Scientist: The target is an enoyl-CoA hydratase/isomerase family protein from Conexibacter sp. W3-3-2.

Target sequence: MFRQVELHPLPVVAAVNGLTIAGGLELALACDFIVASSTARIADGHATYGLFPGAGGAVRLPRRIGTARAKLLLFTGQSRTAVEMEQWGLVDVVADPDALEADVQAICAEIAQRSPVGVRRMKQVVNDQESLPVDRGLRMELDACQIHLGTEDVAEGLAAFNDHRAPKFPGR

Starting minibinder: SSEGLRAYLDGPEADDGQVIVILNFDFDDDDDSEVEVRLFTKKGDVLKLKLNKKELKELLEELDKKIN

In silico complex, binder last:
Amino acid sequence: MFRQVELHPLPVVAAVNGLTIAGGLELALACDFIVASSTARIADGHATYGLFPGAGGAVRLPRRIGTARAKLLLFTGQSRTAVEMEQWGLVDVVADPDALEADVQAICAEIAQRSPVGVRRMKQVVNDQESLPVDRGLRMELDACQIHLGTEDVAEGLAAFNDHRAPKFPGR
Amino acid sequence: SSEGLRAYLDGPEADDGQVIVILNFDFDDDDDSEVEVRLFTKKGDVLKLKLNKKELKELLEELDKKIN
Repeated sequence: MFRQVELHPLPVVAAVNGLTIAGGLELALACDFIVASSTARIADGHATYGLFPGAGGAVRLPRRIGTARAKLLLFTGQSRTAVEMEQWGLVDVVADPDALEADVQAICAEIAQRSPVGVRRMKQVVNDQESLPVDRGLRMELDACQIHLGTEDVAEGLAAFNDHRAPKFPGR
Repeated sequence: SSEGLRAYLDGPEADDGQVIVILNFDFDDDDDSEVEVRLFTKKGDVLKLKLNKKELKELLEELDKKIN
């Protein structure tokens, strides 16, 4: 299931408002980025009860925060605040508790004004390049760019730019 | 839950989805646990469902099919 979140063509945002632990953390790691309340706490927690992060925690956590900090969290089961986790690269945006919903909605509104096929293509390239050497990743990016340039969304974007208006992307 | 999810998926608003938001409650990660899912469109949030793991999988699969 969590790979379905990671590979989904739509952007997927995790909004963290409380304690996120174990499978909850693994779900958040599968999302494209994390917006968290400043009062939220985040842990893996599996080790506390002799359990194991079988939904990608041991693979995805170090990719965000590095192997050493990932081992610290995984081995101890300890929790950290969202503010600390932003400093480590796990949490991407910290919001005041009262503003979490509004901040998430503002981010979503920005994304919703972009080309849907462009956003999907960007997500795919960002995800797929992690398993490639840089030169292969750059080739994949160029191939994706060539496909994208032939879309109606690009044609609309260029027309809107020339007309000094906001684009209205058809999504194809 | 199944009826609400099916009614939404059969409606025209499922084609307008731009961003999926998963809200992480203070919850246990057992298979029975639920998450809140919202689908954000250019008009705002159009779906607010509490979904278990199986229902979330179904939502993602059906949205993927509509997008191709």

All structures and binding outcomes here come from a predictive model, not from measurement.

What happens with the binder replacements Phe25Trp, Phe27Gly and Phe40Tyr?

Colleague: Predicted binding is unchanged, so the starting design remains the baseline. Trp25, on the first strand, only grazes the target, as Phe25 does. Removing the ring at loop position 27 gives up contact with target Gly24. Tyr40 keeps target Gln105 and Cys108 but loses Ala109 and Ala112, while binder Lys48 gains a salt bridge to target Glu101.

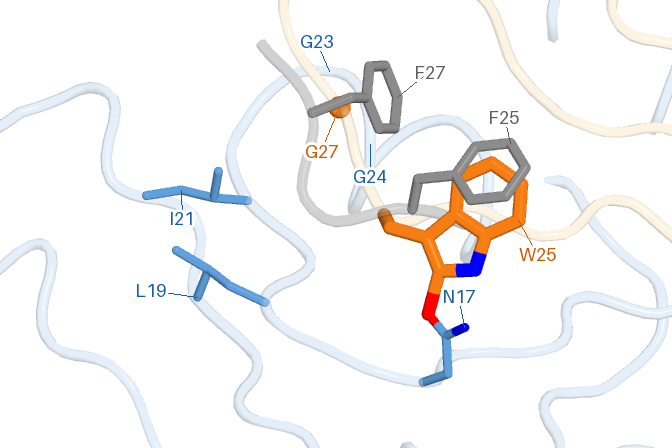
Phe25Trp and Phe27Gly near target Asn17, Leu19, Ile21 and Gly24, with old side chains gray, new ones orange and target residues blue. The close-ups each come from a single predicted structure, whose polar contacts are dashed; only those that persist from model to model count as bonds in the text.

Scientist: How about Gln18Asn, Leu23Ile and Lys42Leu?

Colleague: This mutant is about as likely to bind, by the model, and the baseline stays. The shorter Asn18 keeps target Ala112 but loses Pro116, and Ile23 loosens the first strand's contact with target Ala15. Loop residue Leu42 settles against target Ala112 and Gln113, perhaps offsetting those losses.

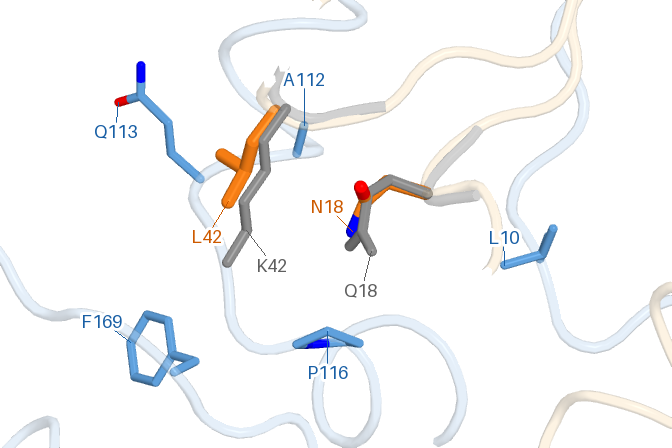
Gln18Asn and Lys42Leu with target Ala112, Gln113, Pro116 and Phe169.

Scientist: And Leu23Tyr, Asp29Gly and Lys57Asp?

Colleague: No change in affinity is expected, and none is kept. Tyr23 rests on target Ala15 as leucine does, and position 57, in the second helix, still meets target Gln4 despite its reversed charge. Gly29 loses a hydrogen bond to the backbone of target Gly23, but also removes a negative charge near target Glu26, so those effects may cancel.

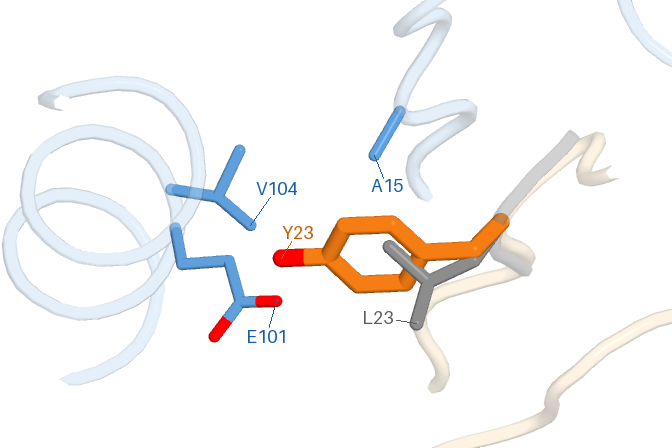
Leu23Tyr with target Ala15, Glu101 and Val104.

Scientist: What do Asp45Asn and Lys53Arg do?

Colleague: They leave predicted binding unchanged and are dropped. Position 45, on the third strand, goes from brushing target Gln105 to having no stable contact. Arg53 lies against target Met1 just as lysine does, both offering a long aliphatic stem.

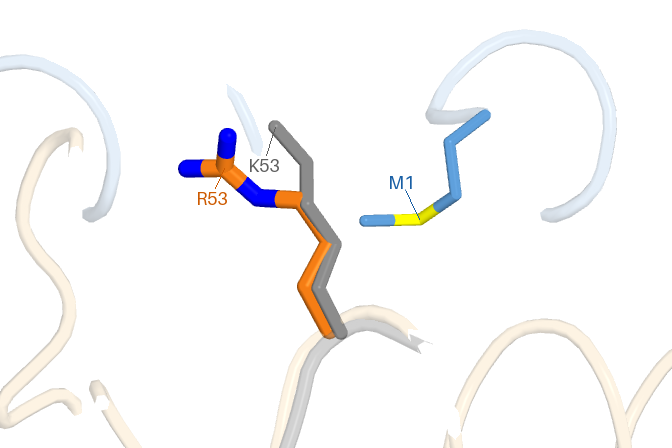
Lys53Arg beside target Met1.

Scientist: What about Asp26Gly, Arg38Gln and Phe40Tyr?

Colleague: Predicted binding is improved, and this becomes the baseline. On the second strand, Gln38 gives up arginine's salt bridge to target Glu101, and binder Lys48 takes it over. Tyr40 sits on target Gln105 and Cys108, while Gly26 lightly touches target Leu19. The earlier Tyr40 mutant has the same Lys48 bridge without a gain, so these contacts don't explain the improvement well.

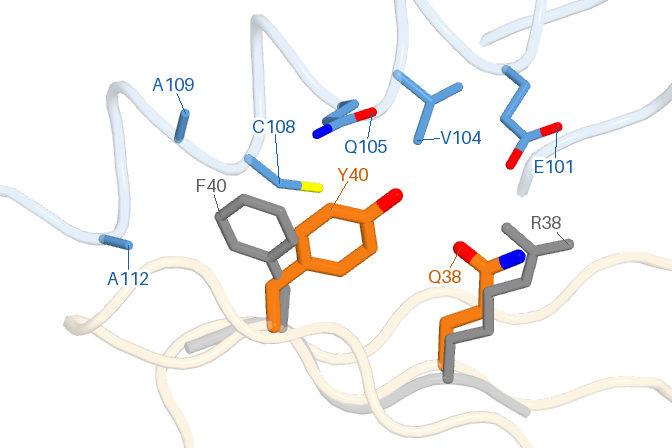
Phe40Tyr and Arg38Gln with target Glu101, Gln105, Cys108 and Ala112.

Scientist: On that baseline, how do Phe25Trp, Lys42Glu and Asp64Glu fare?

Colleague: They are predicted to impair binding and are discarded. Trp25 gains contact with target Thr20, and Glu64 stays on target Pro9. However, this baseline's Lys42 makes hydrogen bonds with target Gln113 and the backbone of Phe169, and Glu42 makes neither. That may contribute, though three replacements share the result.

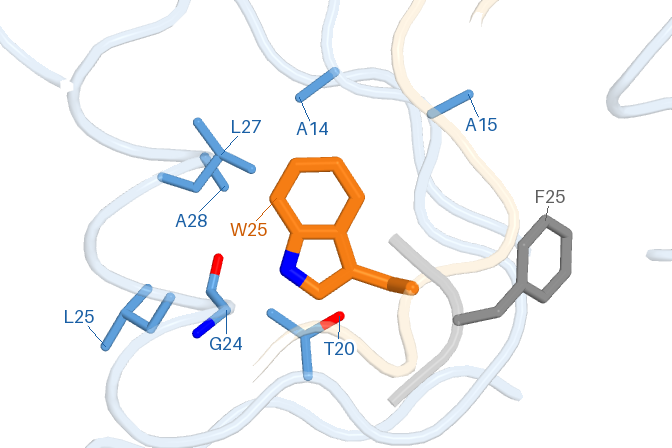
Phe25Trp with target Ala15, Thr20, Gly24 and Leu27.

Scientist: What comes of Asn24Lys with Lys42Gln?

Colleague: Predicted binding holds level, so the baseline stands. Asn24 only skims target Ala15 and Asn17, whereas Lys24 forms a salt bridge with target Glu101. Gln42 trades lysine's hydrogen bonds for one to the backbone of target Ala112, and binder Gln18 gains packing. An added salt bridge doesn't guarantee a net benefit.

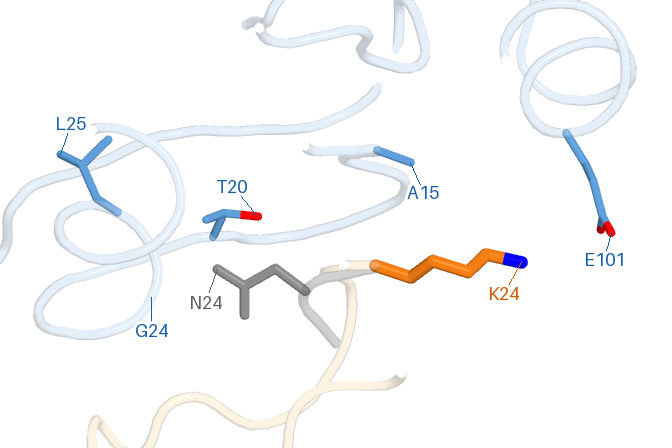
Asn24Lys with target Ala15, Thr20 and Glu101.

Scientist: And Leu60Gln with Ile67Met, both in the second helix?

Colleague: Predicted binding is much weaker, and both are rejected. Leu60 nestles among target Gln4, Val5 and His8, but polar Gln60 merely brushes Phe2. Position 67 leaves target Pro9 and Leu10 for Arg3 and Gln4, and binder Lys53, Leu56 and Asp64 lose their contacts. The helix appears displaced, suggesting that one or both original hydrophobic side chains hold it in place.

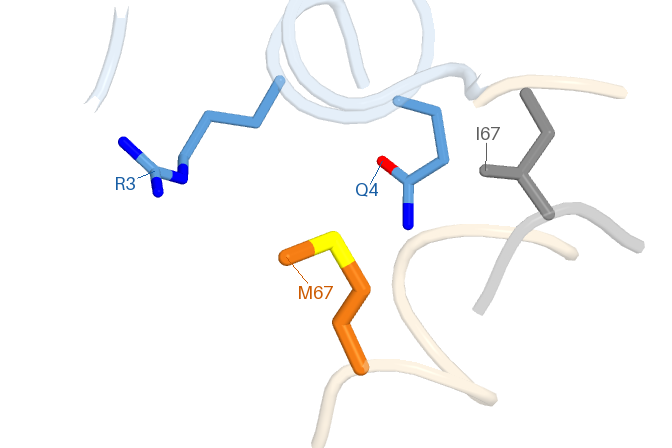
Ile67Met with target Arg3 and Gln4, the old binder overlaid on the new pose.

Scientist: How about Leu39Gln and Glu61Asp?

Colleague: These are expected to reduce affinity, so neither stays. Position 39 hardly reaches target Leu10 either way, and Asp61 actually gains a hydrogen bond to target Gln4. The contacts don't explain the decline. A polar residue at 39, or aspartate's poorer fit in a helix, might unsettle the binder's own fold.

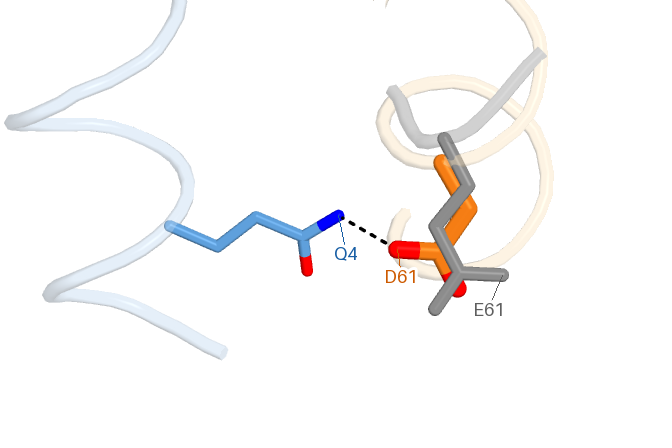
Glu61Asp beside target Gln4.

Scientist: What about Gly26Arg, Asp29Thr and Glu61Leu?

Colleague: That mutant is less likely to bind, by the model, and is set aside. Arg26 only grazes target Leu19 and Ile21, Thr29 loses a faint contact with target Gly23, and Leu61 remains marginal at target Gln4. So little changes that the cause is unclear, though losing glycine could restrict the loop's shape.

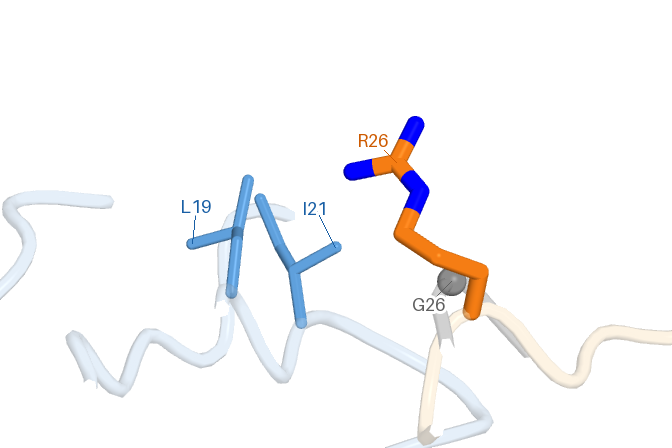
Gly26Arg near target Leu19 and Ile21.

Scientist: What is the effect of Tyr40Glu and Ile67Thr?

Colleague: Predicted binding is sharply reduced, and the baseline is retained. Glu40 keeps target Cys108 but loses Gln105, putting a charge where an aromatic ring covers the target's helix. Thr67 keeps target Pro9 and gains a hydrogen bond with Arg120, but loses Leu10. Both remove nonpolar surface, a plausible cost that the new bond doesn't repay.

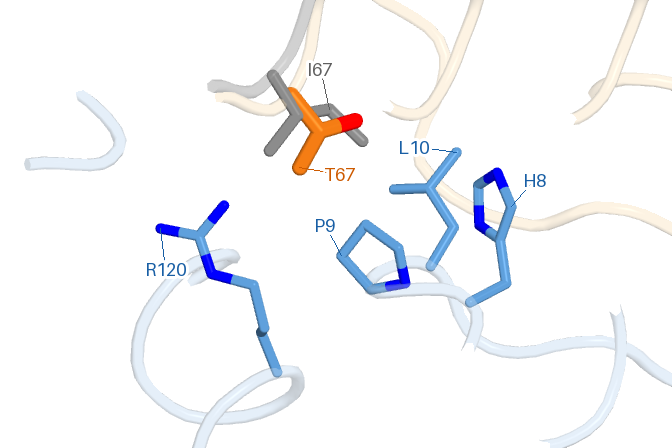
Ile67Thr with target His8, Pro9, Leu10 and Arg120.

Scientist: And Ile20Gln, Lys57Ser and Leu60Tyr?

Colleague: They are predicted to impair binding severely and aren't adopted. Gln20 preserves the first strand's backbone hydrogen bonds to target Pro11 and Val13, but loses side-chain contact with Val12. Tyr60 has leucine's neighbors without its hydrogen bond to target His8. Although Ser57 bonds to target Gln4, binder Lys53 and Asp64 lose their contacts. Polarity at 20 or bulk at 60 could be responsible.

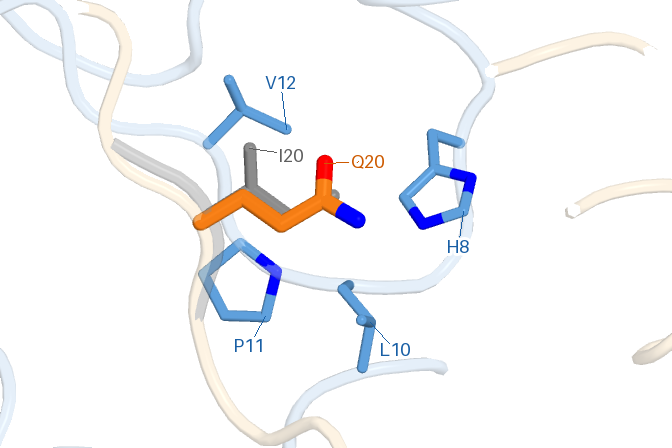
Ile20Gln with target His8, Leu10, Pro11 and Val12.

Scientist: How do Gln18Asp, Leu23Ile and Lys42Gln compare?

Colleague: Predicted binding is weaker, so they go no further. Asp18 leaves target Ala112, Ile23 loosens against target Ala15, and Gln42 lacks lysine's hydrogen bonds. Ile23 and Gln42 each appear in an earlier neutral mutant, so Asp18 or the accumulated losses may be the problem.

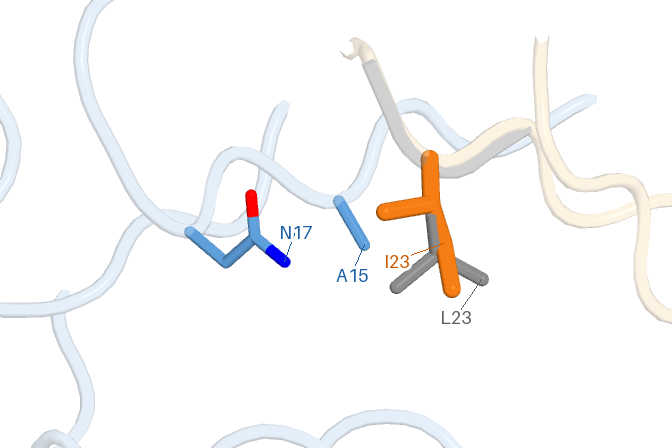
Leu23Ile with target Ala15 and Asn17.

Scientist: What happens with Leu63Ala and Asp64Ala?

Colleague: The pair is expected to reduce affinity and is left out. Ala63 loses leucine's light contact with target Leu10, while Ala64 keeps target Pro9 and adds His8. These small differences give no clear explanation, although leucine may also support the binder's core.

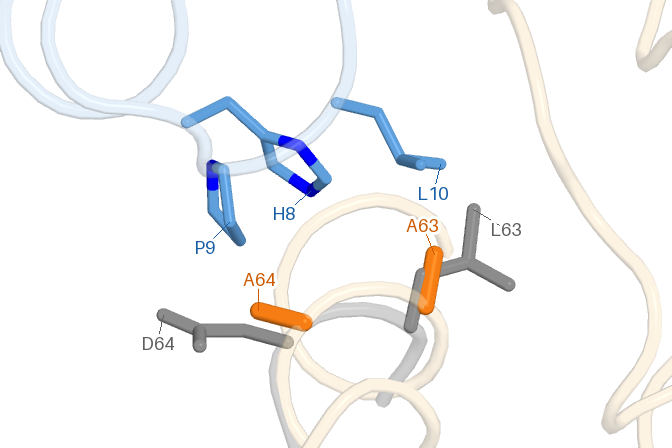
Asp64Ala and Leu63Ala with target His8, Pro9 and Leu10.

Scientist: What about Ile20Phe, Ile22Tyr and Thr41Met?

Colleague: By the model, this mutant is far less likely to bind, and the baseline holds. Both aromatics keep the backbone pairing with the target's strand. Phe20 has isoleucine's neighbors, while Tyr22 loses target Val12 but reaches Ala14, Cys31 and the backbone of Ala28. Met41 has no lasting contact, and binder Leu60 loses target Gln4. The rings may be too bulky here, despite the added contacts.

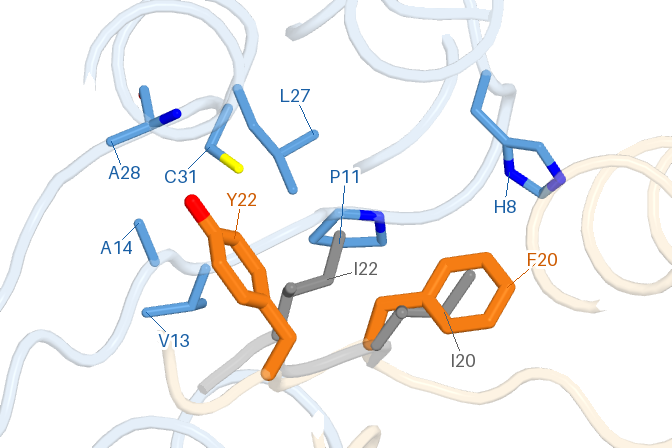
Ile22Tyr and Ile20Phe with target Pro11, Val13, Ala14, Leu27 and Cys31.

Scientist: And Val19Ile with Lys48Arg?

Colleague: Predicted binding is unchanged, and neither is carried forward. Val19 contacts target Pro11, Cys108 and Ile111, whereas Ile19 lies against Leu10. Binder Gln18 picks up target Pro11, Ile111 and Val119, which may compensate. Arg48 preserves the salt bridge to target Glu101.

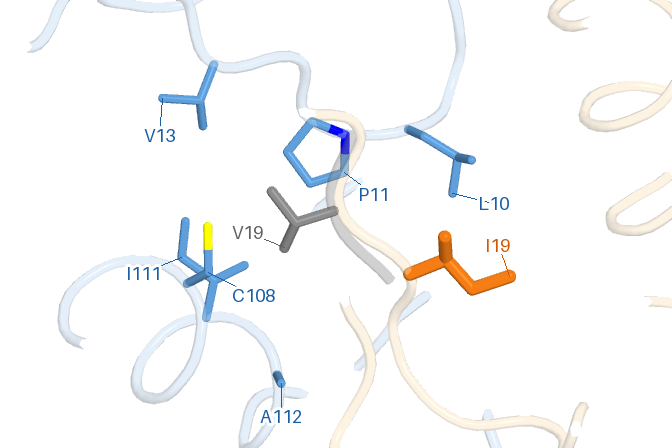
Val19Ile with target Leu10, Pro11, Cys108 and Ile111.

Scientist: What do the loop replacements Phe27Gly and Asp29Phe do?

Colleague: They are expected to enhance affinity, and this is the new baseline. Phe27 only skims target Ile21, but Gly27 forms backbone hydrogen bonds with target Leu19 and Ile21. Asp29 just brushes target Gly23, whereas Phe29 fits against Met1, Phe2, Gly23 and Leu27. Binder Gly26 and Asp28 also gain hydrogen bonds, to target Asn17 and Gly23. Glycine probably lets the loop lie close while the ring covers a nonpolar patch. Gly27 makes no such bonds in the first mutant, so it seems to depend on its neighbors.

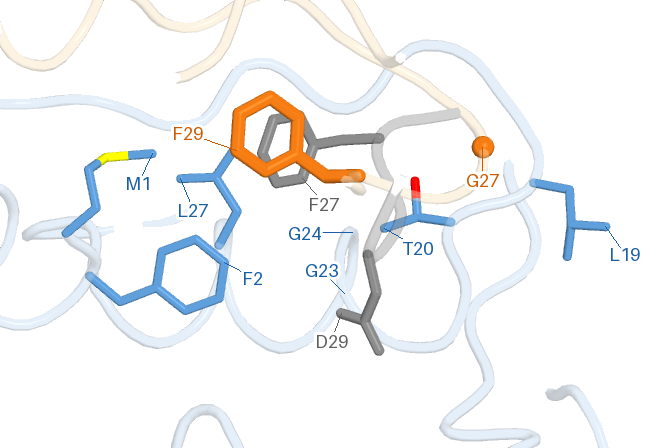
Asp29Phe and Phe27Gly with target Met1, Phe2, Leu19, Gly23 and Leu27, the old binder overlaid on the new pose.

Scientist: How does that baseline respond to Lys48Arg and Asp64Glu?

Colleague: Predicted binding is reduced, so both are dropped. Arg48 still pairs with target Glu101 and Glu64 still rests on target Pro9, so the contacts offer no explanation. Position 64 is the likelier suspect: every mutant that alters it is predicted to bind less well, although it never changes alone.

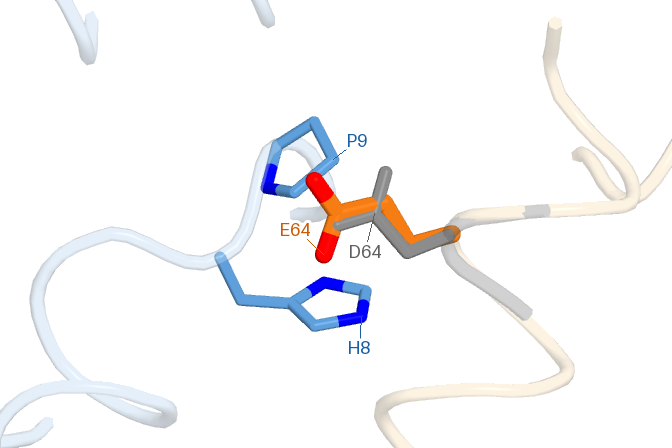
Asp64Glu with target His8 and Pro9.

Scientist: Which design comes out best overall?

Colleague: The one carrying Asp26Gly, Phe27Gly, Asp29Phe, Arg38Gln and Phe40Tyr. Its predicted binding is much stronger than the start's, and the model is confident in its interface.

Final sequence: SSEGLRAYLDGPEADDGQVIVILNFGGDFDDDSEVEVQLYTKKGDVLKLKLNKKELKELLEELDKKIN

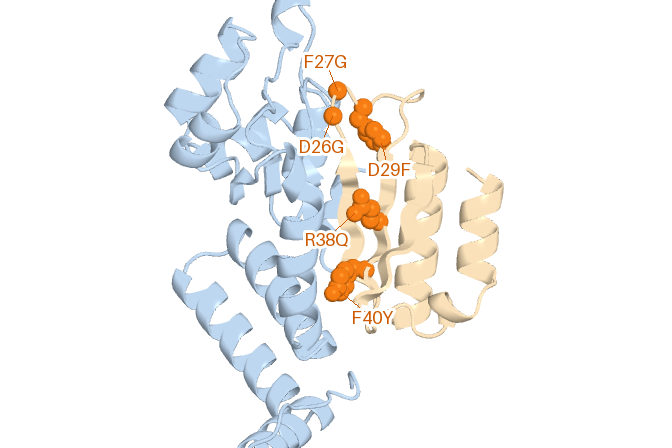
The final complex, with the target pale blue, the binder pale orange and side chains that differ from the start as orange spheres.

Scientist: So what does this target want from a binder?

Colleague: The predictions favor a strand that pairs with the target's backbone from Pro11 to Asn17. In the final design, binder Val21, Leu23 and Phe25 do this. The pairing has shifted by one residue from the start, where Ile20 and Ile22 make the bonds, and those two now face the target helix around Cys108. Nonpolar side chains suit this strand, with branched aliphatic ones at 20 and 22.

After the strand, the predictions favor glycines at 26 and 27, allowing close backbone contact, and phenylalanine at 29 against target Met1, Phe2 and Leu27. They also favor an aromatic ring at 40 over target Gln105 and Cys108, and a positive partner for target Glu101, here Lys48. In the second helix, Leu60, Asp64 and Ile67 cover the target from Gln4 to Leu10.

The replacements to avoid are polar or aromatic residues at 20 and 60, tyrosine at 22, glutamate at 40, and departures from Asp64 or Ile67. All occur in mutants with weaker predicted binding, though always alongside other changes, so the blame on any one is an inference.